The target is a GP-PDE domain-containing protein from Flavobacteriales. Its site combines helix and loop residues from near both ends of the chain, and the binder is a nanobody.

Target: MNKEQIIIHRVNSIEFLKLIEHKFGCEIDIRTNGSSLILNHDPFASGESLIDFLDEYRHGTLVLNIKETGIEKTVLEEIRKRNISSYFLLDVEMPYTIKATMRNEKNIAVRFSEFETIENASFFISKLNWIWIDSITKVPINKENFKIINQYNICVVCPSLWNRVNEINNVKQNLDSYRFNNIKVITKMNHVNNWLKK

Starting nanobody: QVQLVESGGGSVQPGESLRLSCQASGRTFILNSMAWYRQAPGKQRELVARILLFGETSYGDSAWGRFTISRDNTRNTVYLQMTSLNVEDTAVYYCNGIYLDEDEDDKVPSYWGRGTQVTVSS

Co-folded model of the target and the binder:
């Protein structure tokens, strides 16, 4: 994969962001501390200001993992103010997602995994731009579901996020056997080199 | 424990070239950022050049067009090729390294070398 196809997992600080080359994308976890938007994967904690982080952001595709229902509109307002054009919302609740499709808000990921069906993903073709393919015990892509998946911009979860580092090379070879139109991988910084084109 | 050791400093005449090296030793991990800073007597330490793990570089104003940073990840070493040196380049040059510790809550510990003197004089 090229650098533009790689998204770095859990970039929840400006210090971390500054170690990431601008061609890479980043994934962040967004919460409130009651009064303002912050970055943290875990609840009941402090974190970097989302606004301060976005002011420094010059990188690739931004994955906005929504950890609290009700902040989506406010997050999108801050994104639009800064003209960040390559982004999508992740882990948005279904009621918000349905309303968003009615107002032509398409930069939300539908999920597909062993536990989240390809049939559900098929209902959002032409309504959402992104599919998030989780690899909980395996990458669920096969010849039968490829055609549906390939109608989206794709982000595949690296097996390393599920502690299966030894499977990265096999997953990469299997993905290379398909002709995807637009595919990205989310991975840890420590495993970027496994995904980069030689 | 990571130790950074600079080498290649010395005295040269104006217009000459010099190549600095900095090798990281200790633990066998690769630093996510390696950089050169310099400090002339009575002045603040300033960034000269930085290189990230996959090759993206940035340069301070004083280095632009004359200096080139590079790294060899297999040797955990960063280099600074300096050309067209002038008297104002006289300083102690310090190697800096930053590690991203994804196993320790994404901590970013920073390491500094002891420095190497570069003197440009006729």
């Amino acid at each position: 994969m090229n650098k533009e196809q790689i998204i770095i997992h859990r970039v929840n600080s400006i210090e971390f962001l500054k170690l990431i080359e601008h061609k890479f994308g980043c994934e962040i976890d967004i919460r409130t501390n009651g009064s303002s938007l912050i970055l943290n994967h875990d609840p009941f904690a402090s974190g970097e200001s989302l606004i301060d982080f976005l002011d420094e952001y010059r990188h690739g595709t931004l994955v906005l993992n929504i950890k609290e229902t009700g902040i989506e509109k406010t997050v999108l307002e801050e994104i639009r103010k800064r003209n960040i054009s390559s982004y999508f919302l992740l882990d948005v609740e279904m009621p918000y997602t349905i309303k968003a499709t009615m107002r032509n808000e398409k930069n939300i990921a539908v999920r597909f995994s062993e536990f989240e069906t390809i049939e559900n993903a098929s209902f959002f073709i032409s309504k959402l731009n992104w599919i998030w393919i989780d690899s909980i015990t395996k990458v669920p892509i096969n010849k039968e579901n490829f055609k549906i998946i390939n109608q989206y911009n794709i982000c595949v979860v690296c097996p390393s996020l599920w502690n299966r580092v030894n499977e990265i090379n096999n997953v990469k070879q299997n993905l290379d056997s398909y002709r995807f139109n637009n595919i990205k991988v989310i991975t840890k910084m420590n495993h970027v080199n496994n995904w980069l084109k030689k | 424990q990571v130790q950074l050791v600079e080498s290649g400093g010395g005295s040269v005449q104006p217009g000459e070239s010099l190549r600095l090296s900095c090798q990281a030793s200790g633990r066998t991990f690769i630093l996510n950022s390696m950089a050169w800073y310099r400090q002339a007597p009575g002045k603040q330490r300033e960034l000269v050049a930085r290189i990230l793990l996959f090759g993206e570089t940035s340069y301070g104003d004083s280095a632009w067009g004359r200096f080139t940073i590079s790294r060899d990840n297999t040797r955990n070493t960063v280099y600074l090729q300096m050309t067209s040196l002038n008297v104002e380049d006289t300083a102690v040059y310090y190697c800096n390294g930053i590690y991203l510790d994804e196993d320790e809550d994404d901590k970013v510990p920073s390491y500094w070398g002891r420095g190497t003197q570069v003197t440009v004089s006729s």

Numbering runs sequentially along each chain, without an antibody scheme. On the target, the site includes helical K3, E15, F16, L19 and V192, and loop residues R10, E21, H22, F24 and K188 to N190. Every structure and outcome here is a computational prediction, untested by experiment. Each round makes substitutions in the nanobody and is compared with the incumbent, the best design so far.

What do F54->R and E56->N do in CDR2? F54 rests against target F24, M189, V192, N193 and L196, its backbone hydrogen-bonding to K3 and E21, while E56 hydrogen-bonds to target E21 and H22. Predicted binding is sharply reduced, and no reliable pose emerges. Arginine probably suits the largely nonpolar surroundings of position 54 poorly, though either substitution could be responsible.

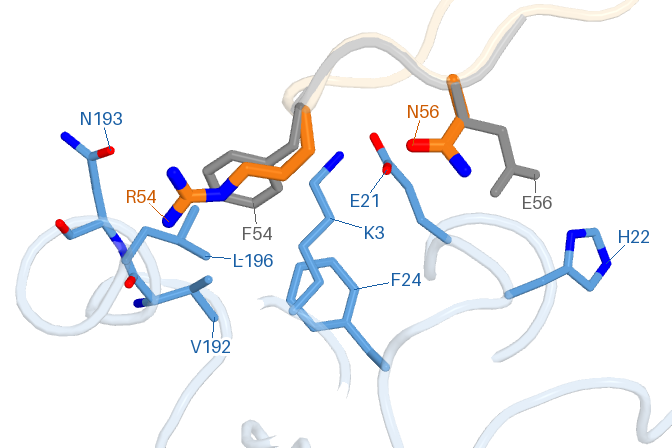
F54->R and E56->N, overlaid on the earlier pose near target K3, E21, H22 and F24, with old side chains gray, new ones orange and target residues blue. The close-ups each come from a single predicted structure, whose polar contacts are dashed; some don't hold up in repeat predictions, and the text doesn't count them.

How do E56->D and L100->R fare? E56 reaches target H22, and L100, in CDR3, lies against target F16, L19 and M189. The pair badly underperforms in silico and cannot be placed with confidence. Aspartate may fall short of H22, while arginine brings charge to a hydrophobic patch.

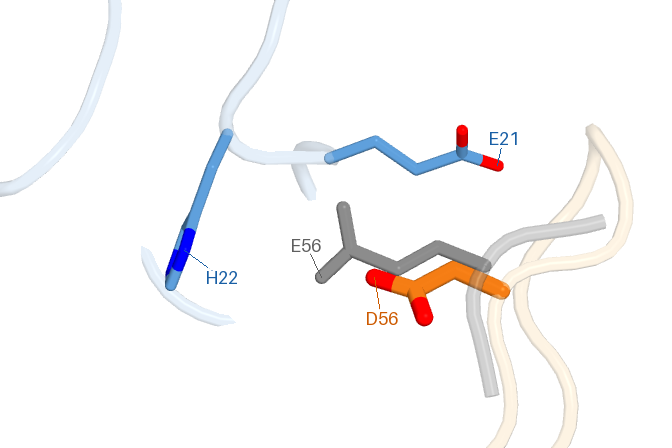
E56->D beside target E21 and H22.

What about F54->H with G55->S? F54 covers target F24 and V192, and the G55 backbone hydrogen-bonds to target E21. These substitutions are expected to reduce affinity greatly, leaving the pose uncertain. Histidine keeps a ring but is more polar, and serine may restrict a backbone shape that glycine allows.

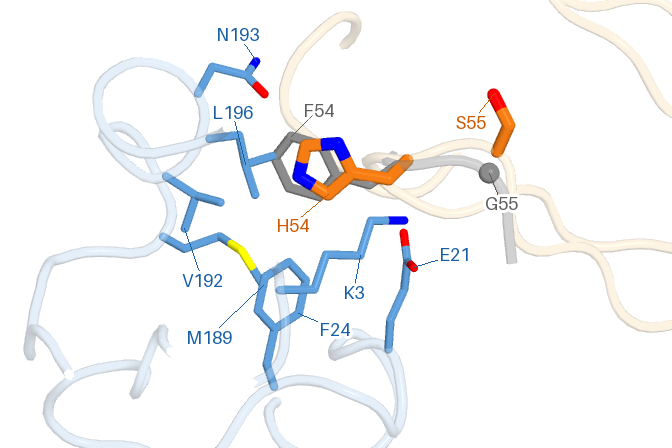
F54->H and G55->S near target E21, F24, M189 and V192.

What follows from I98->F and E102->M in CDR3? I98 touches target L19, while E102 lies along target K188 and M189 and hydrogen-bonds to M189 and N190. Predicted binding falls steeply, with no dependable pose. Methionine cannot reproduce a carboxylate's hydrogen bonds, and phenylalanine may crowd L19.

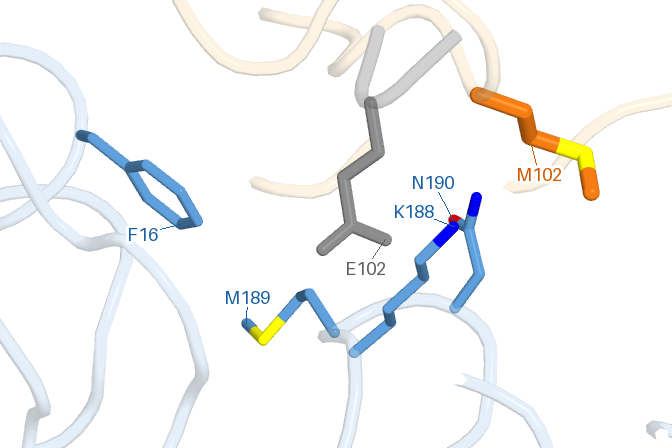
E102->M, overlaid on the earlier pose near target K188, M189 and N190.

How does E56->D behave alongside E102->T? The original glutamates hydrogen-bond to target H22 and N190, respectively. The variant underperforms in silico by a wide margin, its placement unresolved. Both replacements are polar but shorter, suggesting that reach matters at one or both positions.

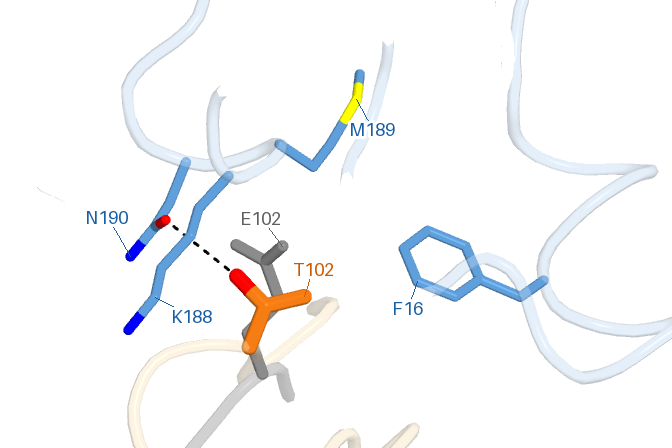
E102->T near target K188, M189 and N190.

What happens with F54->T and E56->Y? F54 sits against target F24, M189 and V192, and E56 against target E21 and H22. A large loss of affinity is predicted, and no trustworthy complex forms. Threonine offers much less nonpolar surface than phenylalanine, and tyrosine may not fit where the carboxylate meets H22.

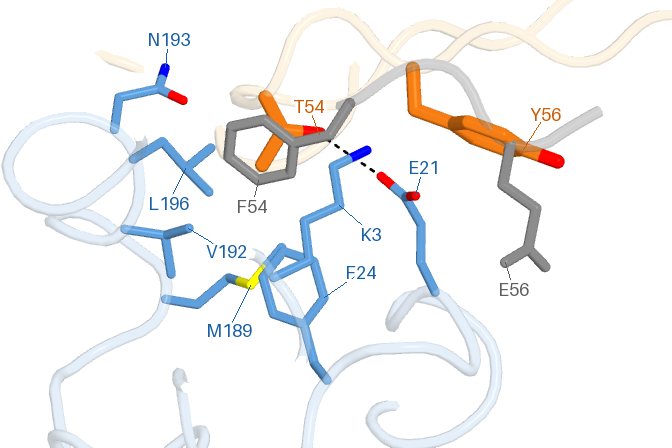
F54->T and E56->Y near target E21, F24, M189 and V192.

What is the effect of L52->I in CDR2 with D106->T in CDR3? L52 contacts target L19 and E21, and D106 leans on target F16. Predicted binding is heavily reduced, without a credible pose. Both newcomers branch next to the backbone, which might disturb the loops, but the contacts offer no clear explanation.

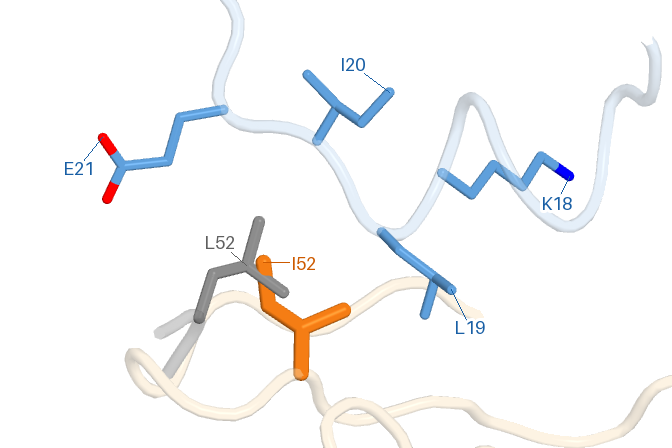
L52->I beside target L19 and E21.

How do L52->Y and G55->R compare with the incumbent? L52 lies on target L19 and E21, and G55 meets E21 through its backbone. The variant greatly underperforms in silico, and its position is uncertain. Both substitutions add bulk, possibly more than fits beside E21.

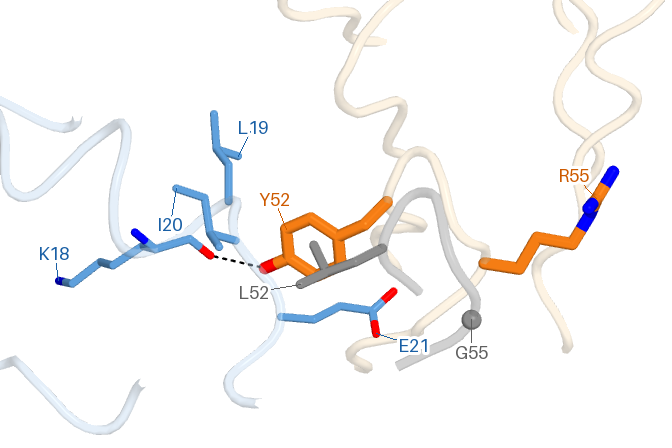
L52->Y and G55->R beside target L19, I20 and E21.

What comes of L100->S with D106->T? Both original residues touch target F16, and L100 also reaches L19 and M189. The pair is expected to reduce affinity substantially and yields no convincing pose. Serine would leave the hydrophobic patch poorly covered, although threonine may share the blame.

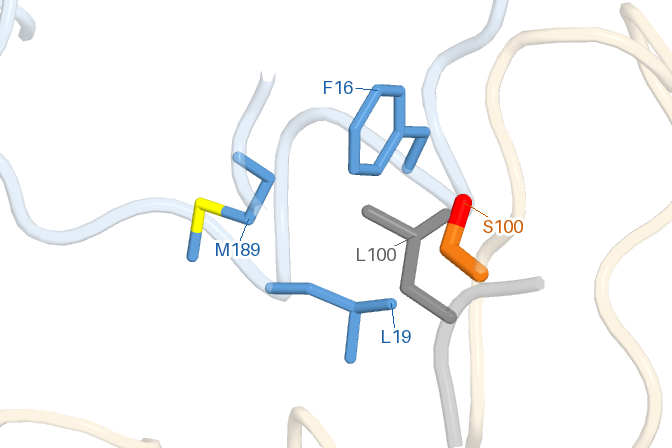
L100->S facing target F16, L19 and M189.

What do L53->R in CDR2 and V108->I in CDR3 bring? L53 only grazes target E21, while V108 rests on target E15 and L19. The variant outperforms in silico and becomes the incumbent, carrying both substitutions forward. R53 hydrogen-bonds to target N190, and I108 adds F16 to valine's contacts. Elsewhere, binder N32 meets L19, F54 trades N193 for packing against E21, and E56 loses its backbone bond to E21 but also escapes that residue's like charge. A long hydrogen-bond donor and fuller nonpolar packing could each help, and their shares cannot be separated.

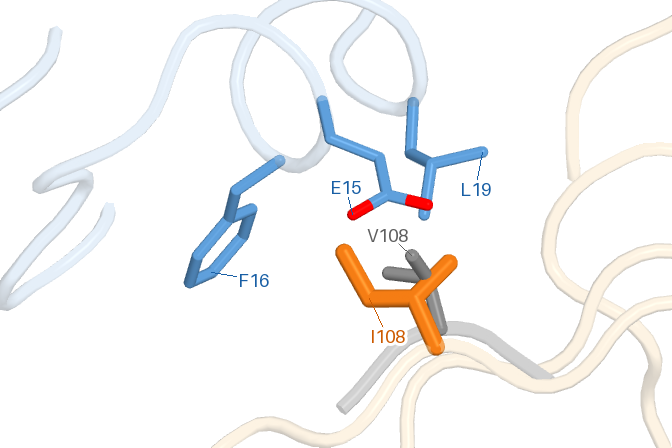
V108->I against target E15, F16 and L19.

Where do G55->F and E56->Y lead? G55 makes its backbone bond to target E21, and E56 hydrogen-bonds to the side chain and backbone of target H22. Predicted binding is far weaker. F55 merely brushes E21, and Y56 touches E21 but loses H22. Binder F54 regains target N193 while losing E21. The added rings appear to pull CDR2 out of its hydrogen-bonding arrangement.

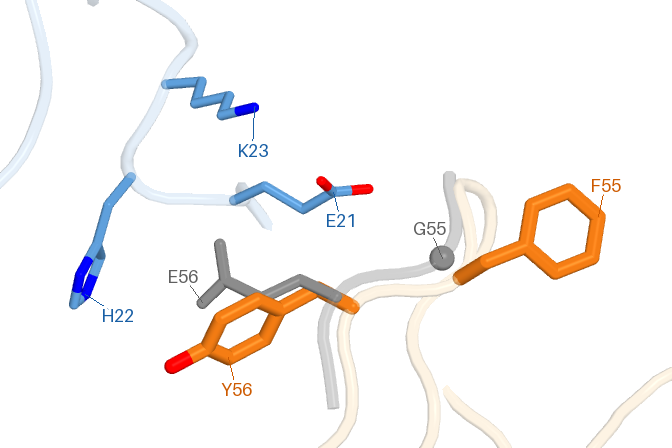
G55->F and E56->Y near target E21, H22 and K23.

What results from F54->D and E102->N? F54 now lies against target E21, F24, M189 and V192, and E102 still bonds to target M189 and N190. Affinity is expected to drop severely, and the pose is unreliable. Aspartate places negative charge among nonpolar residues and near E21, while asparagine lacks glutamate's length and charge.

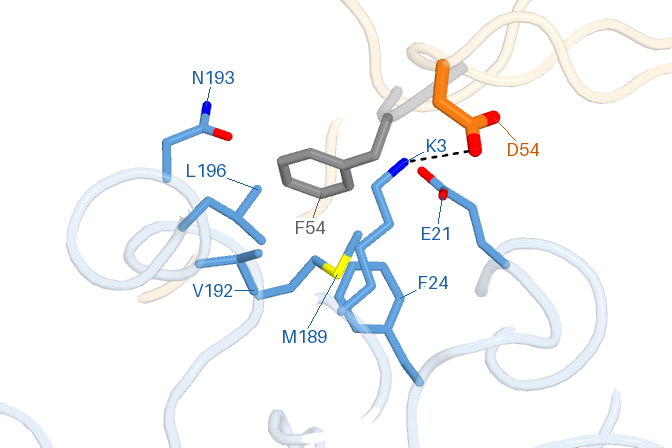
F54->D near target E21, F24, M189 and V192.

How do T28->S in CDR1 and D106->N fare? T28 has no consistent target contact, and D106 touches target F16. Predicted binding is improved, so both substitutions enter the incumbent. S28 likewise makes no lasting contact, while N106 keeps F16 and hydrogen-bonds to the backbone of target R10. An amide can donate a hydrogen bond where a carboxylate cannot, a plausible explanation, though neither substitution is tested alone.

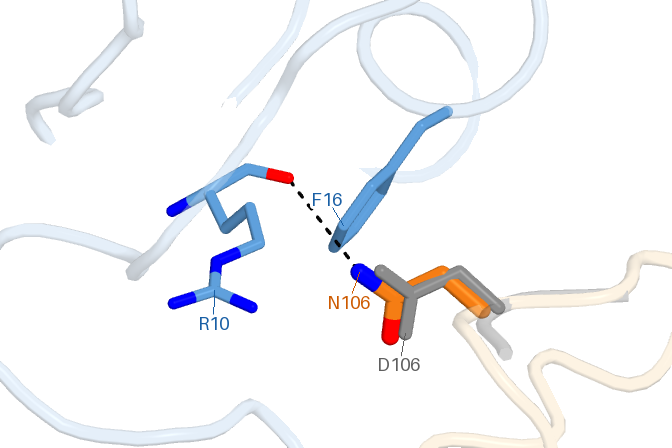
D106->N beside target R10 and F16.

What happens with L52->D and N106->I? L52 contacts target L19 and E21, while N106 engages target R10 and F16. The variant severely underperforms in silico, with no well-defined pose. Aspartate gives up nonpolar packing and may repel E21, and isoleucine's side chain cannot hydrogen-bond to R10.

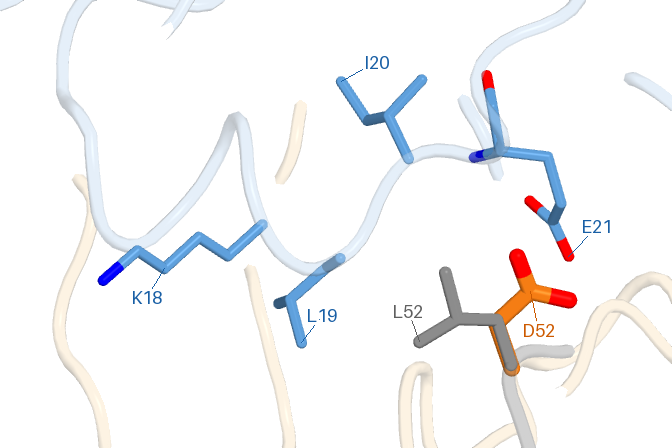
L52->D, overlaid on the earlier pose near target L19 and E21.

What about S33->A in CDR1 with I98->V? S33 skims target L19, and I98 rests against it. Predicted binding is essentially unchanged, and the incumbent stays. A33 and V98 keep those contacts, and binder R50 gains a hydrogen bond to the backbone of target K18. The smaller side chains apparently cover this edge of L19 about equally well.

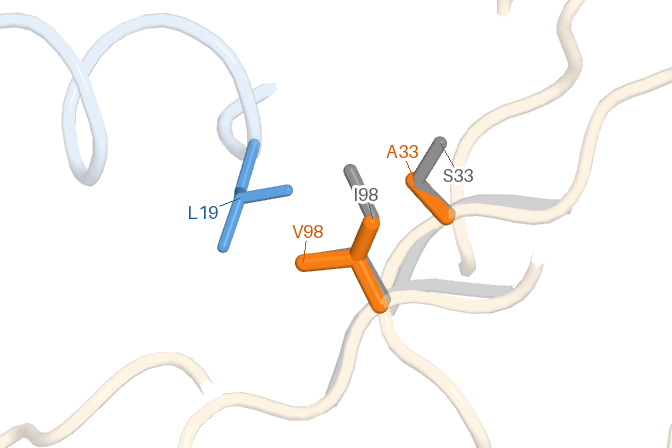
I98->V and S33->A beside target L19.

What do L100->F and I108->N do? L100 now touches target F16 and M189, while I108 covers target E15, F16 and L19. They are expected to reduce affinity considerably. F100 trades M189 for L19, and N108 hydrogen-bonds to E15 but leaves F16 and L19. Binder E102 shifts onto F16 and loses its bonds to N190, while N106 loses F16. A new salt bridge from binder D103 to target K188 seemingly cannot offset the disturbed CDR3 packing.

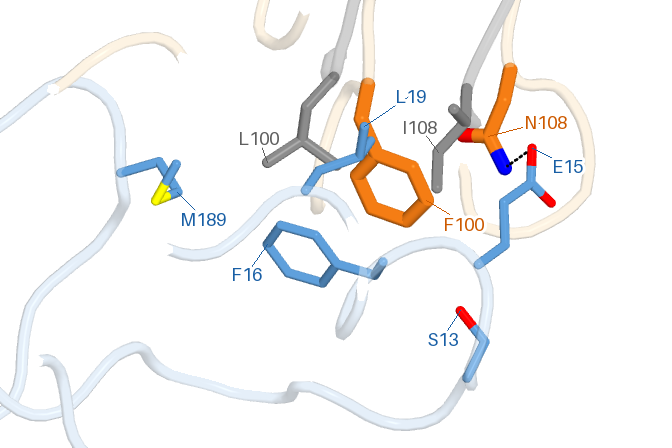
L100->F and I108->N near target E15, F16, L19 and M189.

The best design overall carries T28->S, L53->R, D106->N and V108->I. It outperforms the starting nanobody in silico, and its interface is predicted with confidence.

Final nanobody: QVQLVESGGGSVQPGESLRLSCQASGRSFILNSMAWYRQAPGKQRELVARILRFGETSYGDSAWGRFTISRDNTRNTVYLQMTSLNVEDTAVYYCNGIYLDEDEDNKIPSYWGRGTQVTVSS

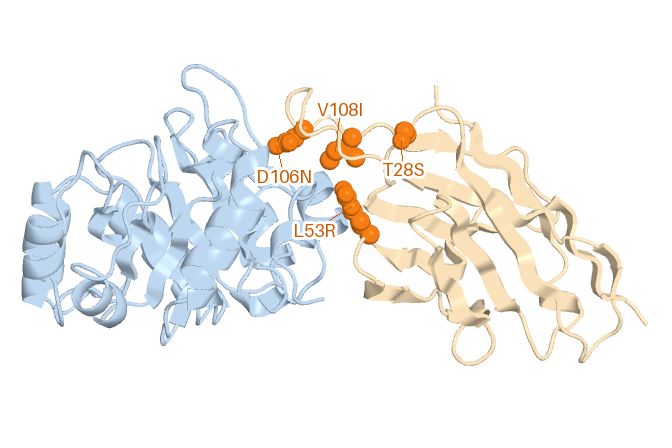
The final complex, with the target pale blue, the binder pale orange and side chains that differ from the start as orange spheres.

Because the substitutions come in pairs, preferences at single positions remain inferences. The predictions favor a nonpolar core: binder F54 against target F24, M189 and V192, and aliphatic L52, I98, L100 and I108 over the patch formed by target F16, L19 and M189, with valine also tolerated at 98. Around that core, they favor glycine at binder position 55 beside target E21, and glutamates at 56 and 102, long enough to hydrogen-bond to target H22 and N190. Hydrogen-bond donors also appear welcome, with binder R53 reaching target N190 and N106 reaching the R10 backbone. The predictions argue against polar or charged residues in the core, larger rings in place of its aliphatic side chains, any of the side chains tried at 55, and shortening or replacing either glutamate.